The target is a DUF192 domain-containing protein from Alphaproteobacteria.

Target sequence: MIRRAASHIAAVALWVVTTSGLATAACSRDHVDLRGPWGQARFSVEVVDTPETRAQGLMHRKSLPARSGMLFIYEEPQRVAFWMKNTLIPLDMIFVEADGVVSHIHKNALPGDLTPIPGGDQVLVVLEVNAGIVETYGISVGTEMRHEVFSSEAAKWPC

Starting minibinder: MKEFEELYEKLYPLAYKVYKKHDPEIDEEKFVEEGAWAAYALMYKILKKRGYSAEEIAEAVEFLDEKFKDTELPSEPFNIDYYEEVERELE

Here is the predicted structure of the unmutated complex.
Amino acid sequence: MIRRAASHIAAVALWVVTTSGLATAACSRDHVDLRGPWGQARFSVEVVDTPETRAQGLMHRKSLPARSGMLFIYEEPQRVAFWMKNTLIPLDMIFVEADGVVSHIHKNALPGDLTPIPGGDQVLVVLEVNAGIVETYGISVGTEMRHEVFSSEAAKWPC
Amino acid sequence: MKEFEELYEKLYPLAYKVYKKHDPEIDEEKFVEEGAWAAYALMYKILKKRGYSAEEIAEAVEFLDEKFKDTELPSEPFNIDYYEEVERELE
């Protein structure tokens, strides 16, 4: 009666919720993939792609989940720099050019350090993650990023 | 306090000159918005080089926070080339 009908409906709904949300798309706005000689990894990301949202960044955040990051997206490749003003957690910064290739990495940026961190001259995307992630995974310059922001014509690792 | 004000007053016209050279149309309001982060970064570097303590540097940051209380500072500094030029001219 009610238990058997609720059981079938609940099982279907739970299966759809648990499986489709995590595995359905190679690319999405809300995750990035990295690959290189070290292997592959996926990070859930918050995208900041306006001057206002990029300006706030991770300021005042008290923590970041281990497989999460913030993805800074620029309108076009440009020279960028970052700093740690009002940033409470230590970060690794991964600078990526328009072809999805990591061109520069800054490890272990210190909370509150106001020294500018140059990221390179042709940066389209920056991924900020907890400090230590780059070392733990072995992420290196030349790593390829996959995300919907990279044009299929330019990307080394297309969607 | 007084030394932070004096350092700021020395840095301001130098930075404005550099920014104006690269953007002749820039006015002081836009210069403050785009260049305020450079005041932080340069003062931080100078005070660290001069051997100020972390507590003294925090006081300088508070001084700048009051100066720029109406300016929204980015997590991504603009015009890093201008900052580097100002830094070289302080040499």

Every structure and every effect on binding here comes from computation, not from an experiment.

## Candidate 1: Y83F

Against the starting sequence, our first working design, Y83F likely loses on binding. Y83, in the binder's helix 4, rests against target P116, and phenylalanine does the same. Elsewhere, binder D81 stops packing against target R79. Since only the hydroxyl is removed, we might infer that it helps position this helix, but it has no identified partner on the target.

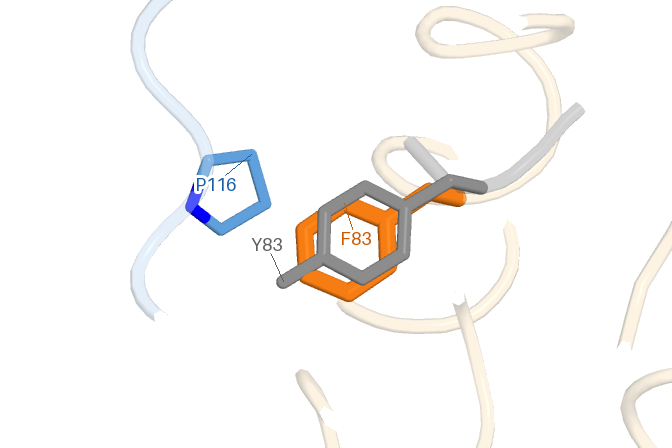
Y83F beside target P116, with the old side chain in gray, the new one in orange and target residues in blue. Dashes in these pictures mark polar contacts in a single prediction; some don't hold up in repeat predictions, and the text doesn't count them.

## Candidate 2: A41I

On this prediction, A41I would make binding weaker. Alanine and isoleucine both touch target P116 from helix 2, but with isoleucine the binder shifts. In its loop, L73 leaves target K85, and P74 loses both its contact with target A55 and its backbone hydrogen bond to target W83. The larger side chain probably has too little room and displaces the binder.

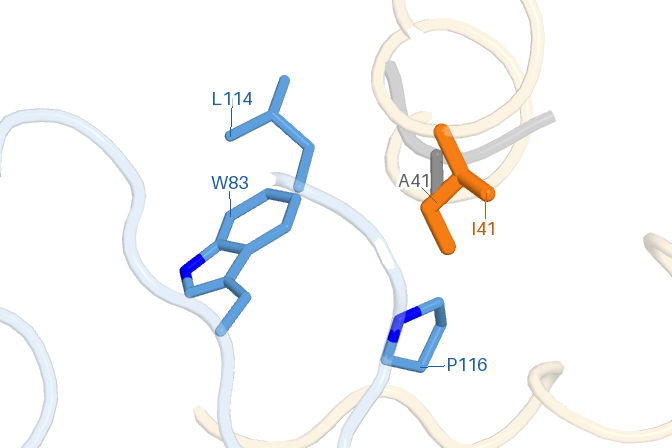
A41I with target W83, L114 and P116.

## Candidate 3: Y44N

The Y44N variant's affinity is estimated to be lower than that of the working design. Y44, also in helix 2, lies against target D113 and L114 and hydrogen-bonds to D113. With asparagine, the binder cannot be placed reliably, so we have no new contacts to inspect. A short amide plausibly lacks the reach and surface of the tyrosine.

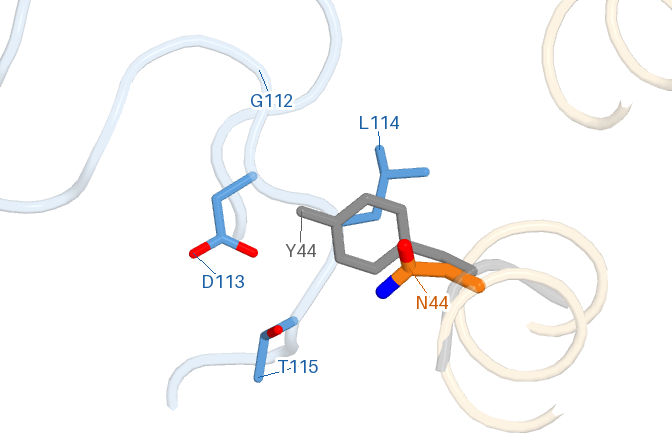
Y44N with target G112, D113, L114 and T115.

## Candidate 4: S75V

Once S75V is made, the binder is expected to grip more loosely than the working design does. S75, in the binder's loop, hydrogen-bonds to the backbone of target R54 and A55, while its own backbone pairs with target A55 and W83. Valine keeps a backbone bond to W83 and touches target Q56 and M59, but the other bonds go, as does binder L73's contact with target K85. Nonpolar packing seems a poor trade for hydrogen bonds here.

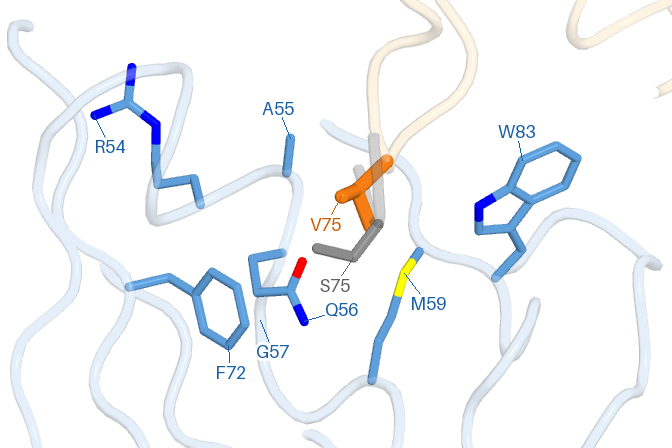
S75V among target R54, A55, Q56, M59 and W83.

## Candidate 5: E76P

With E76P on the binder, predicted binding is flat, and we keep the glutamate. This loop residue makes a salt bridge with target R54, hydrogen-bonds to target Y74, and packs against both and target F82. Proline retains only F82. Binder L73 and P74 lose contacts too, but binder P77 picks up target Q78 and V80, and binder F78 reaches target A81. Those gains may offset the losses.

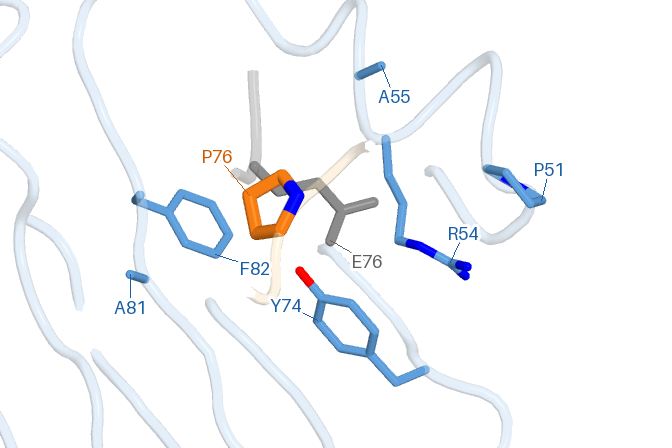
E76P with target R54, Y74, A81 and F82.

## Candidate 6: E84W

With E84W in place, modelled binding stays about level. This helix 4 position exchanges a salt bridge with target R79 for packing against target P118, while binder A41, L73 and P74 each give up some packing. An aromatic ring suits a proline surface and may compensate, but there is no net benefit. The starting sequence remains our working design.

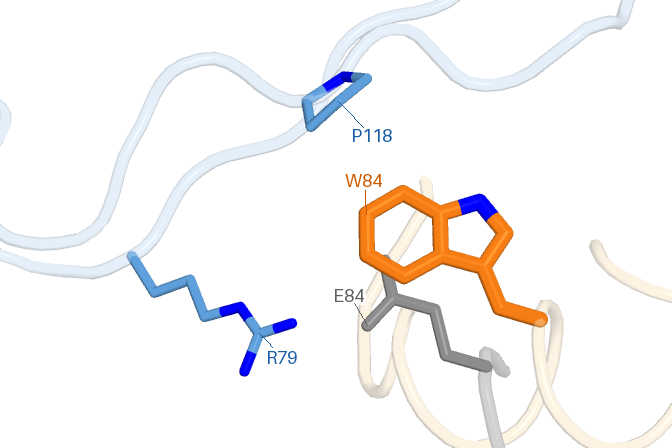
E84W with target R79 and P118.

## Candidate 7: S75H

Against the working design, S75H likely wins on binding, and by a wide margin. Histidine gives up serine's side-chain bonds but preserves the backbone pairing with target A55 and W83. Its ring settles against target M59, F72, F82 and E128, and hydrogen-bonds to E128 and the backbone of W83. Nearby, binder E72 gains packing with target M59 and hydrogen bonds to target H60 and N86.

Why might histidine suit this pocket? The walls are largely hydrophobic but include polar groups, and an imidazole ring can serve both. We carry S75H forward.

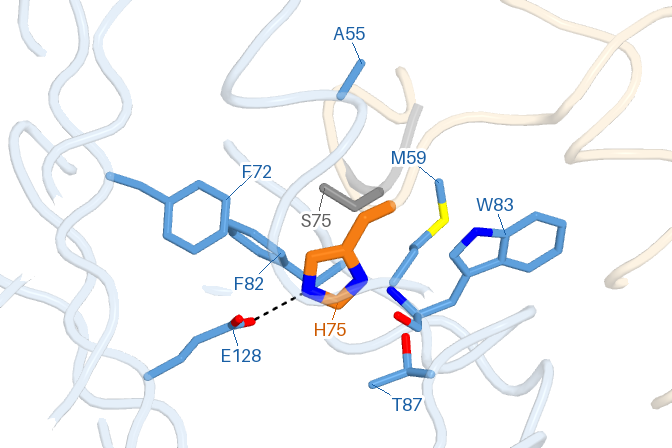
S75H among target A55, M59, F72, F82, W83 and E128.

## Candidate 8: Y83V

Y83V, on this prediction, would make binding far weaker than in the new working design. Where tyrosine meets target P116, valine makes no lasting contact. Binder I80 gains target P118, but binder E84 loses its salt bridge with target R79. Valine is probably too short, and recalling that phenylalanine also falls behind, we can infer that both the ring and the hydroxyl contribute.

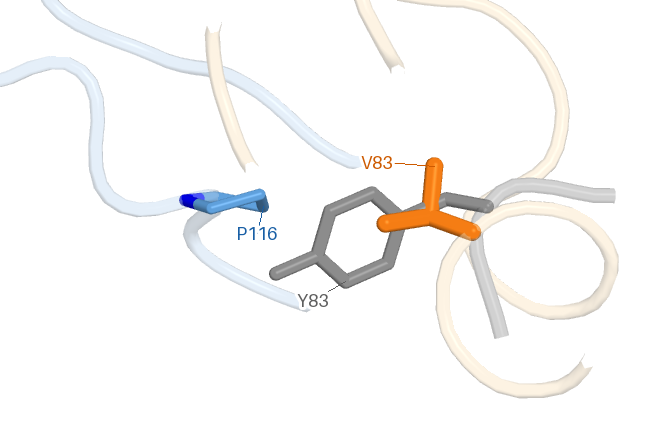
Y83V with target P116.

## Candidate 9: E76W

The E76W variant's affinity is estimated to be far below that of the working design. Tryptophan lies against target Y74, V80 and F82, but forfeits the salt bridge to target R54 and the hydrogen bond to Y74. Proline sheds those same bonds and ties, so their loss may not be the whole story. Bulk could be the problem, or the bonds could matter more with histidine next door.

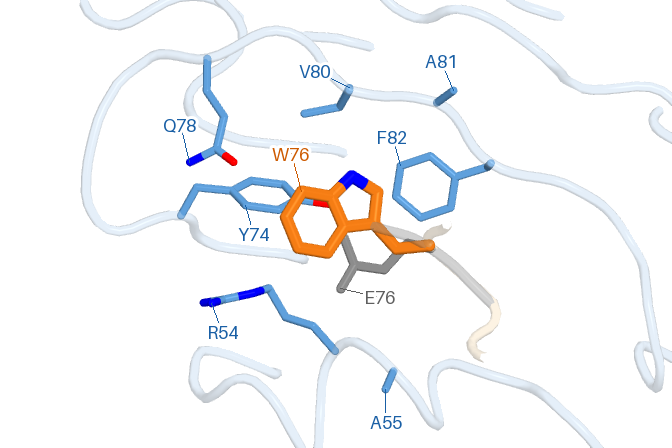
E76W with target R54, Y74, V80 and F82.

## Candidate 10: I80A

Once I80A is made, we expect a much looser grip than the working design's. From helix 4, isoleucine covers target R79, A81 and P116. The alanine variant yields no trustworthy arrangement of the complex, so we can only suppose that a methyl group leaves too much of this patch unfilled.

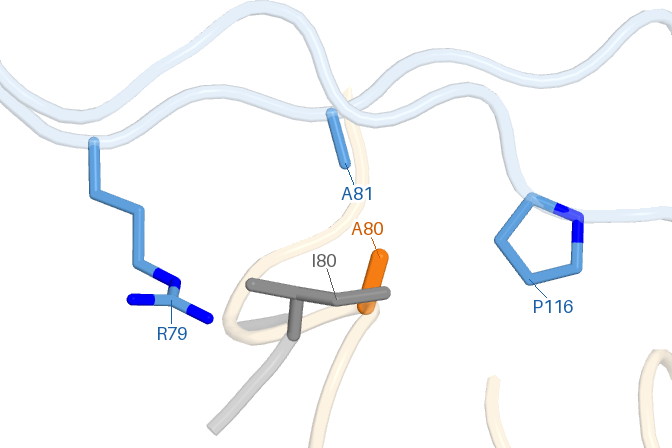
I80A with target R79, A81 and P116.

## Candidate 11: P77L

Put P77L on the binder, and predicted binding goes up. In the working design, this loop proline only grazes target A81. Leucine packs against target A81, F82, W83 and P116, and forms a backbone hydrogen bond with A81. It brings both a longer hydrophobic side chain and the backbone NH that proline lacks.

There is a price: binder E76 loses its packing with target R54 and its hydrogen bond to target Y74, and binder D81 its packing with target R79. The gains apparently outweigh it, and the working design becomes S75H/P77L.

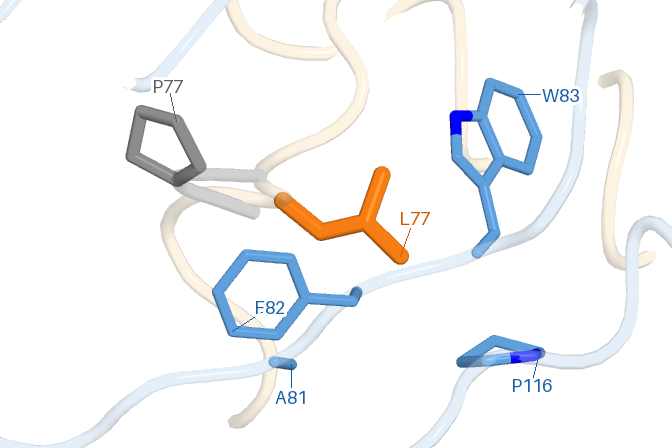
P77L with target A81, F82, W83 and P116.

## Candidate 12: I80D

With I80D in place, computed binding falls steeply. Isoleucine here lies against target R79 and A81; aspartate keeps A81 and forms a salt bridge with R79. Binder L73 regains target K85, and binder E76 rearranges its contacts. Notice that a new salt bridge is no guarantee of improvement. Stripping water from a carboxylate at a hydrophobic packing position probably costs more than the charge pair returns.

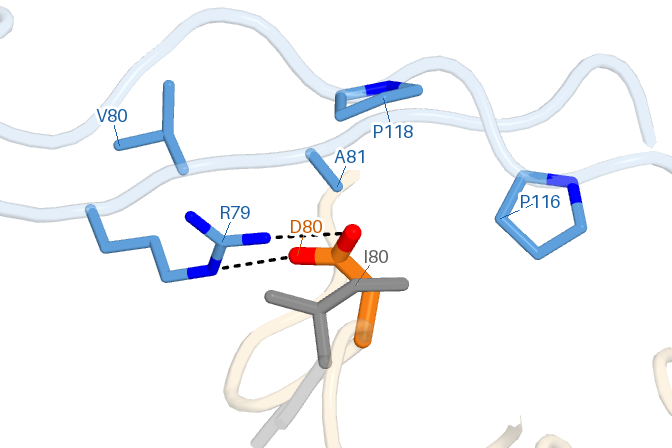
I80D with target R79, A81, P116 and P118.

## Candidate 13: H75L

Against the working design, H75L likely loses heavily on binding. The binder adopts a different pose, with leucine against target A81 and P116, away from histidine's pocket at target M59, F72, F82 and E128. Leucine's side chain cannot hydrogen-bond, and its result, like valine's, suggests that hydrophobicity alone does not hold this position in place.

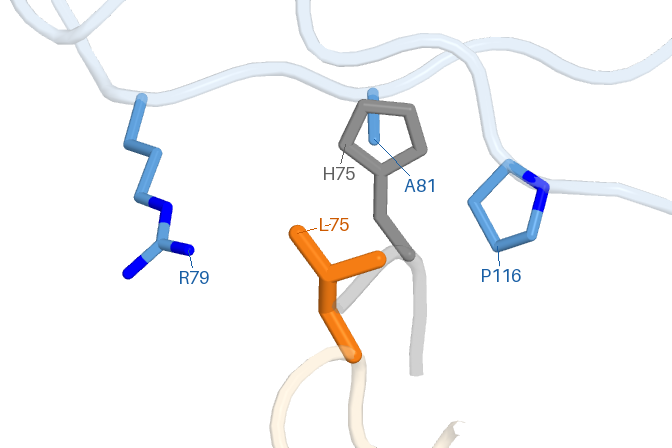
H75L with target R79, A81 and P116, the old binder laid onto the new pose.

## Candidate 14: E72M

By this prediction, E72M would leave binding about the same. In the binder's loop, E72 touches target M59 and hydrogen-bonds to target H60, whereas methionine finds no stable partner. Meanwhile binder L73 recovers target K85, and binder E76 its hydrogen bond to target Y74. Either these changes cancel or E72 contributes little. We keep the glutamate.

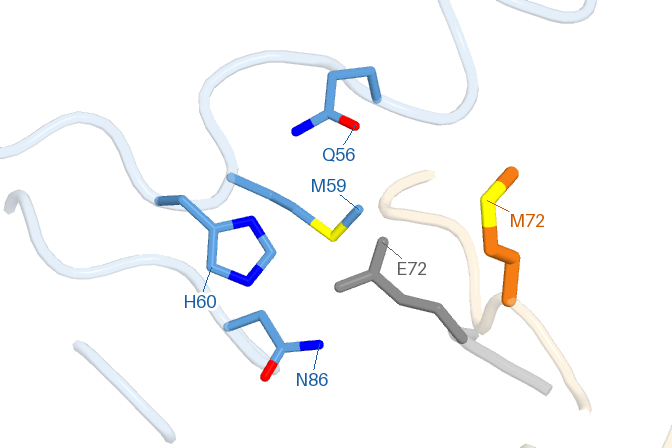
E72M with target Q56, M59, H60 and N86.

## Candidate 15: I80V

The I80V variant's affinity is estimated to be close to that of the working design. Valine holds on to target A81 and lets go of target R79. Set beside alanine and aspartate, this suggests that the position needs a branched hydrophobic side chain, with some latitude in size. Isoleucine stays.

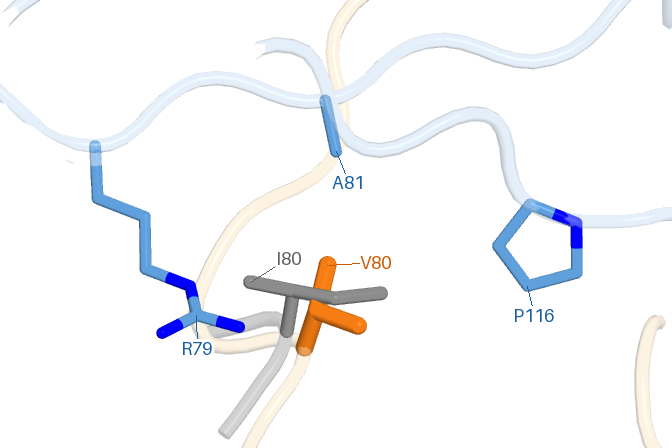
I80V with target R79, A81 and P116.

## Candidate 16: K30E

Once K30E is made, the binder is predicted to grip more tightly than the working design does. Neither lysine nor glutamate at this helix 2 position keeps contact with the target. Elsewhere, binder L73 regains target K85 and binder E76 its hydrogen bond to target Y74, while binder E72 loses its bond to target H60. E72M shows similar shifts and only ties, so the contacts do not explain the gain; an indirect effect of reversing the charge is possible. We carry K30E forward.

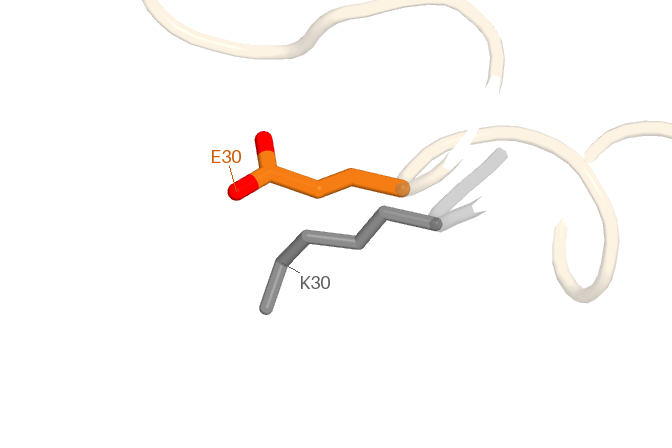
K30E, with no target residue near enough to be drawn.

## Candidate 17: D81E

With D81E on the binder, predicted binding is flat against the working design. Both acids pack against target R79 from helix 4 and form a salt bridge with it. The flexible arginine presumably accommodates the extra methylene, and we keep the aspartate.

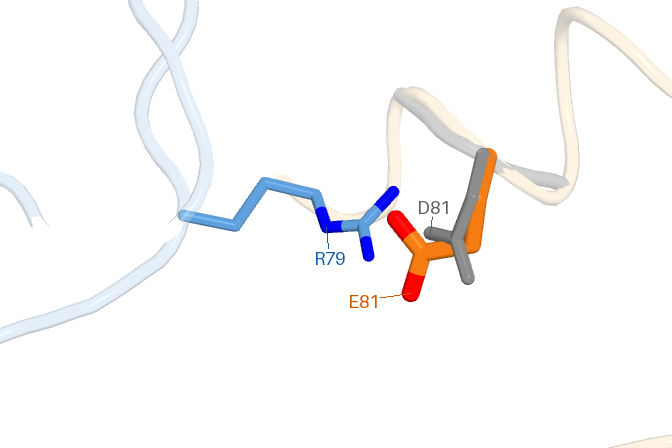
D81E with target R79.

## What the predictions favor

The best design of the series is K30E/S75H/P77L. It is predicted to bind far better than the start, and its interface is modelled with confidence.

Final sequence: MKEFEELYEKLYPLAYKVYKKHDPEIDEEEFVEEGAWAAYALMYKILKKRGYSAEEIAEAVEFLDEKFKDTELPHELFNIDYYEEVERELE

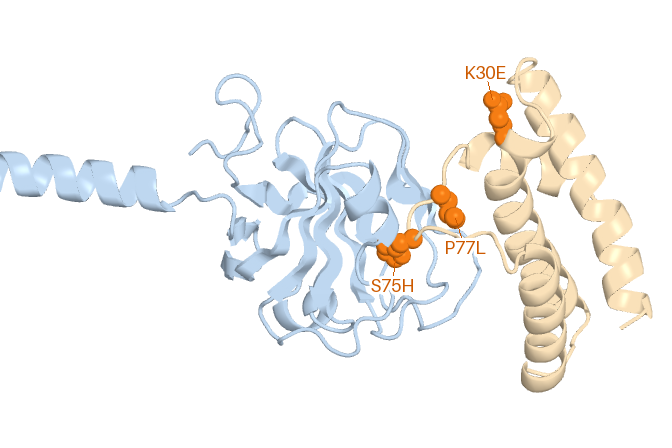
The final complex, with the target in pale blue, the binder in pale orange and the side chains of K30E/S75H/P77L as orange spheres.

So what does this target want? The predictions favor a binder loop that hydrogen-bonds through its backbone to target A55, A81 and W83. In that loop, they favor histidine at 75, filling the pocket and bonding to target E128, and leucine at 77, spanning target A81, F82, W83 and P116. Between them, glutamate at 76 pairs with target R54 and Y74, although proline ties with it in the starting design.

On the binder's helices, they favor tyrosines at 44 and 83, a small residue at 41, isoleucine or valine at 80, and either acid at 81 facing target R79. Glutamate at 30 is preferred to lysine, for unclear reasons. Binder W37 and Y40 cover target W83, and binder D65 pairs with target K85, though no candidate tests these positions.

The predictions argue against purely hydrophobic side chains at binder position 75, added bulk at 41 or 76, trimming the tyrosines at 44 and 83, and a tiny or acidic residue at 80, even one that gains a salt bridge.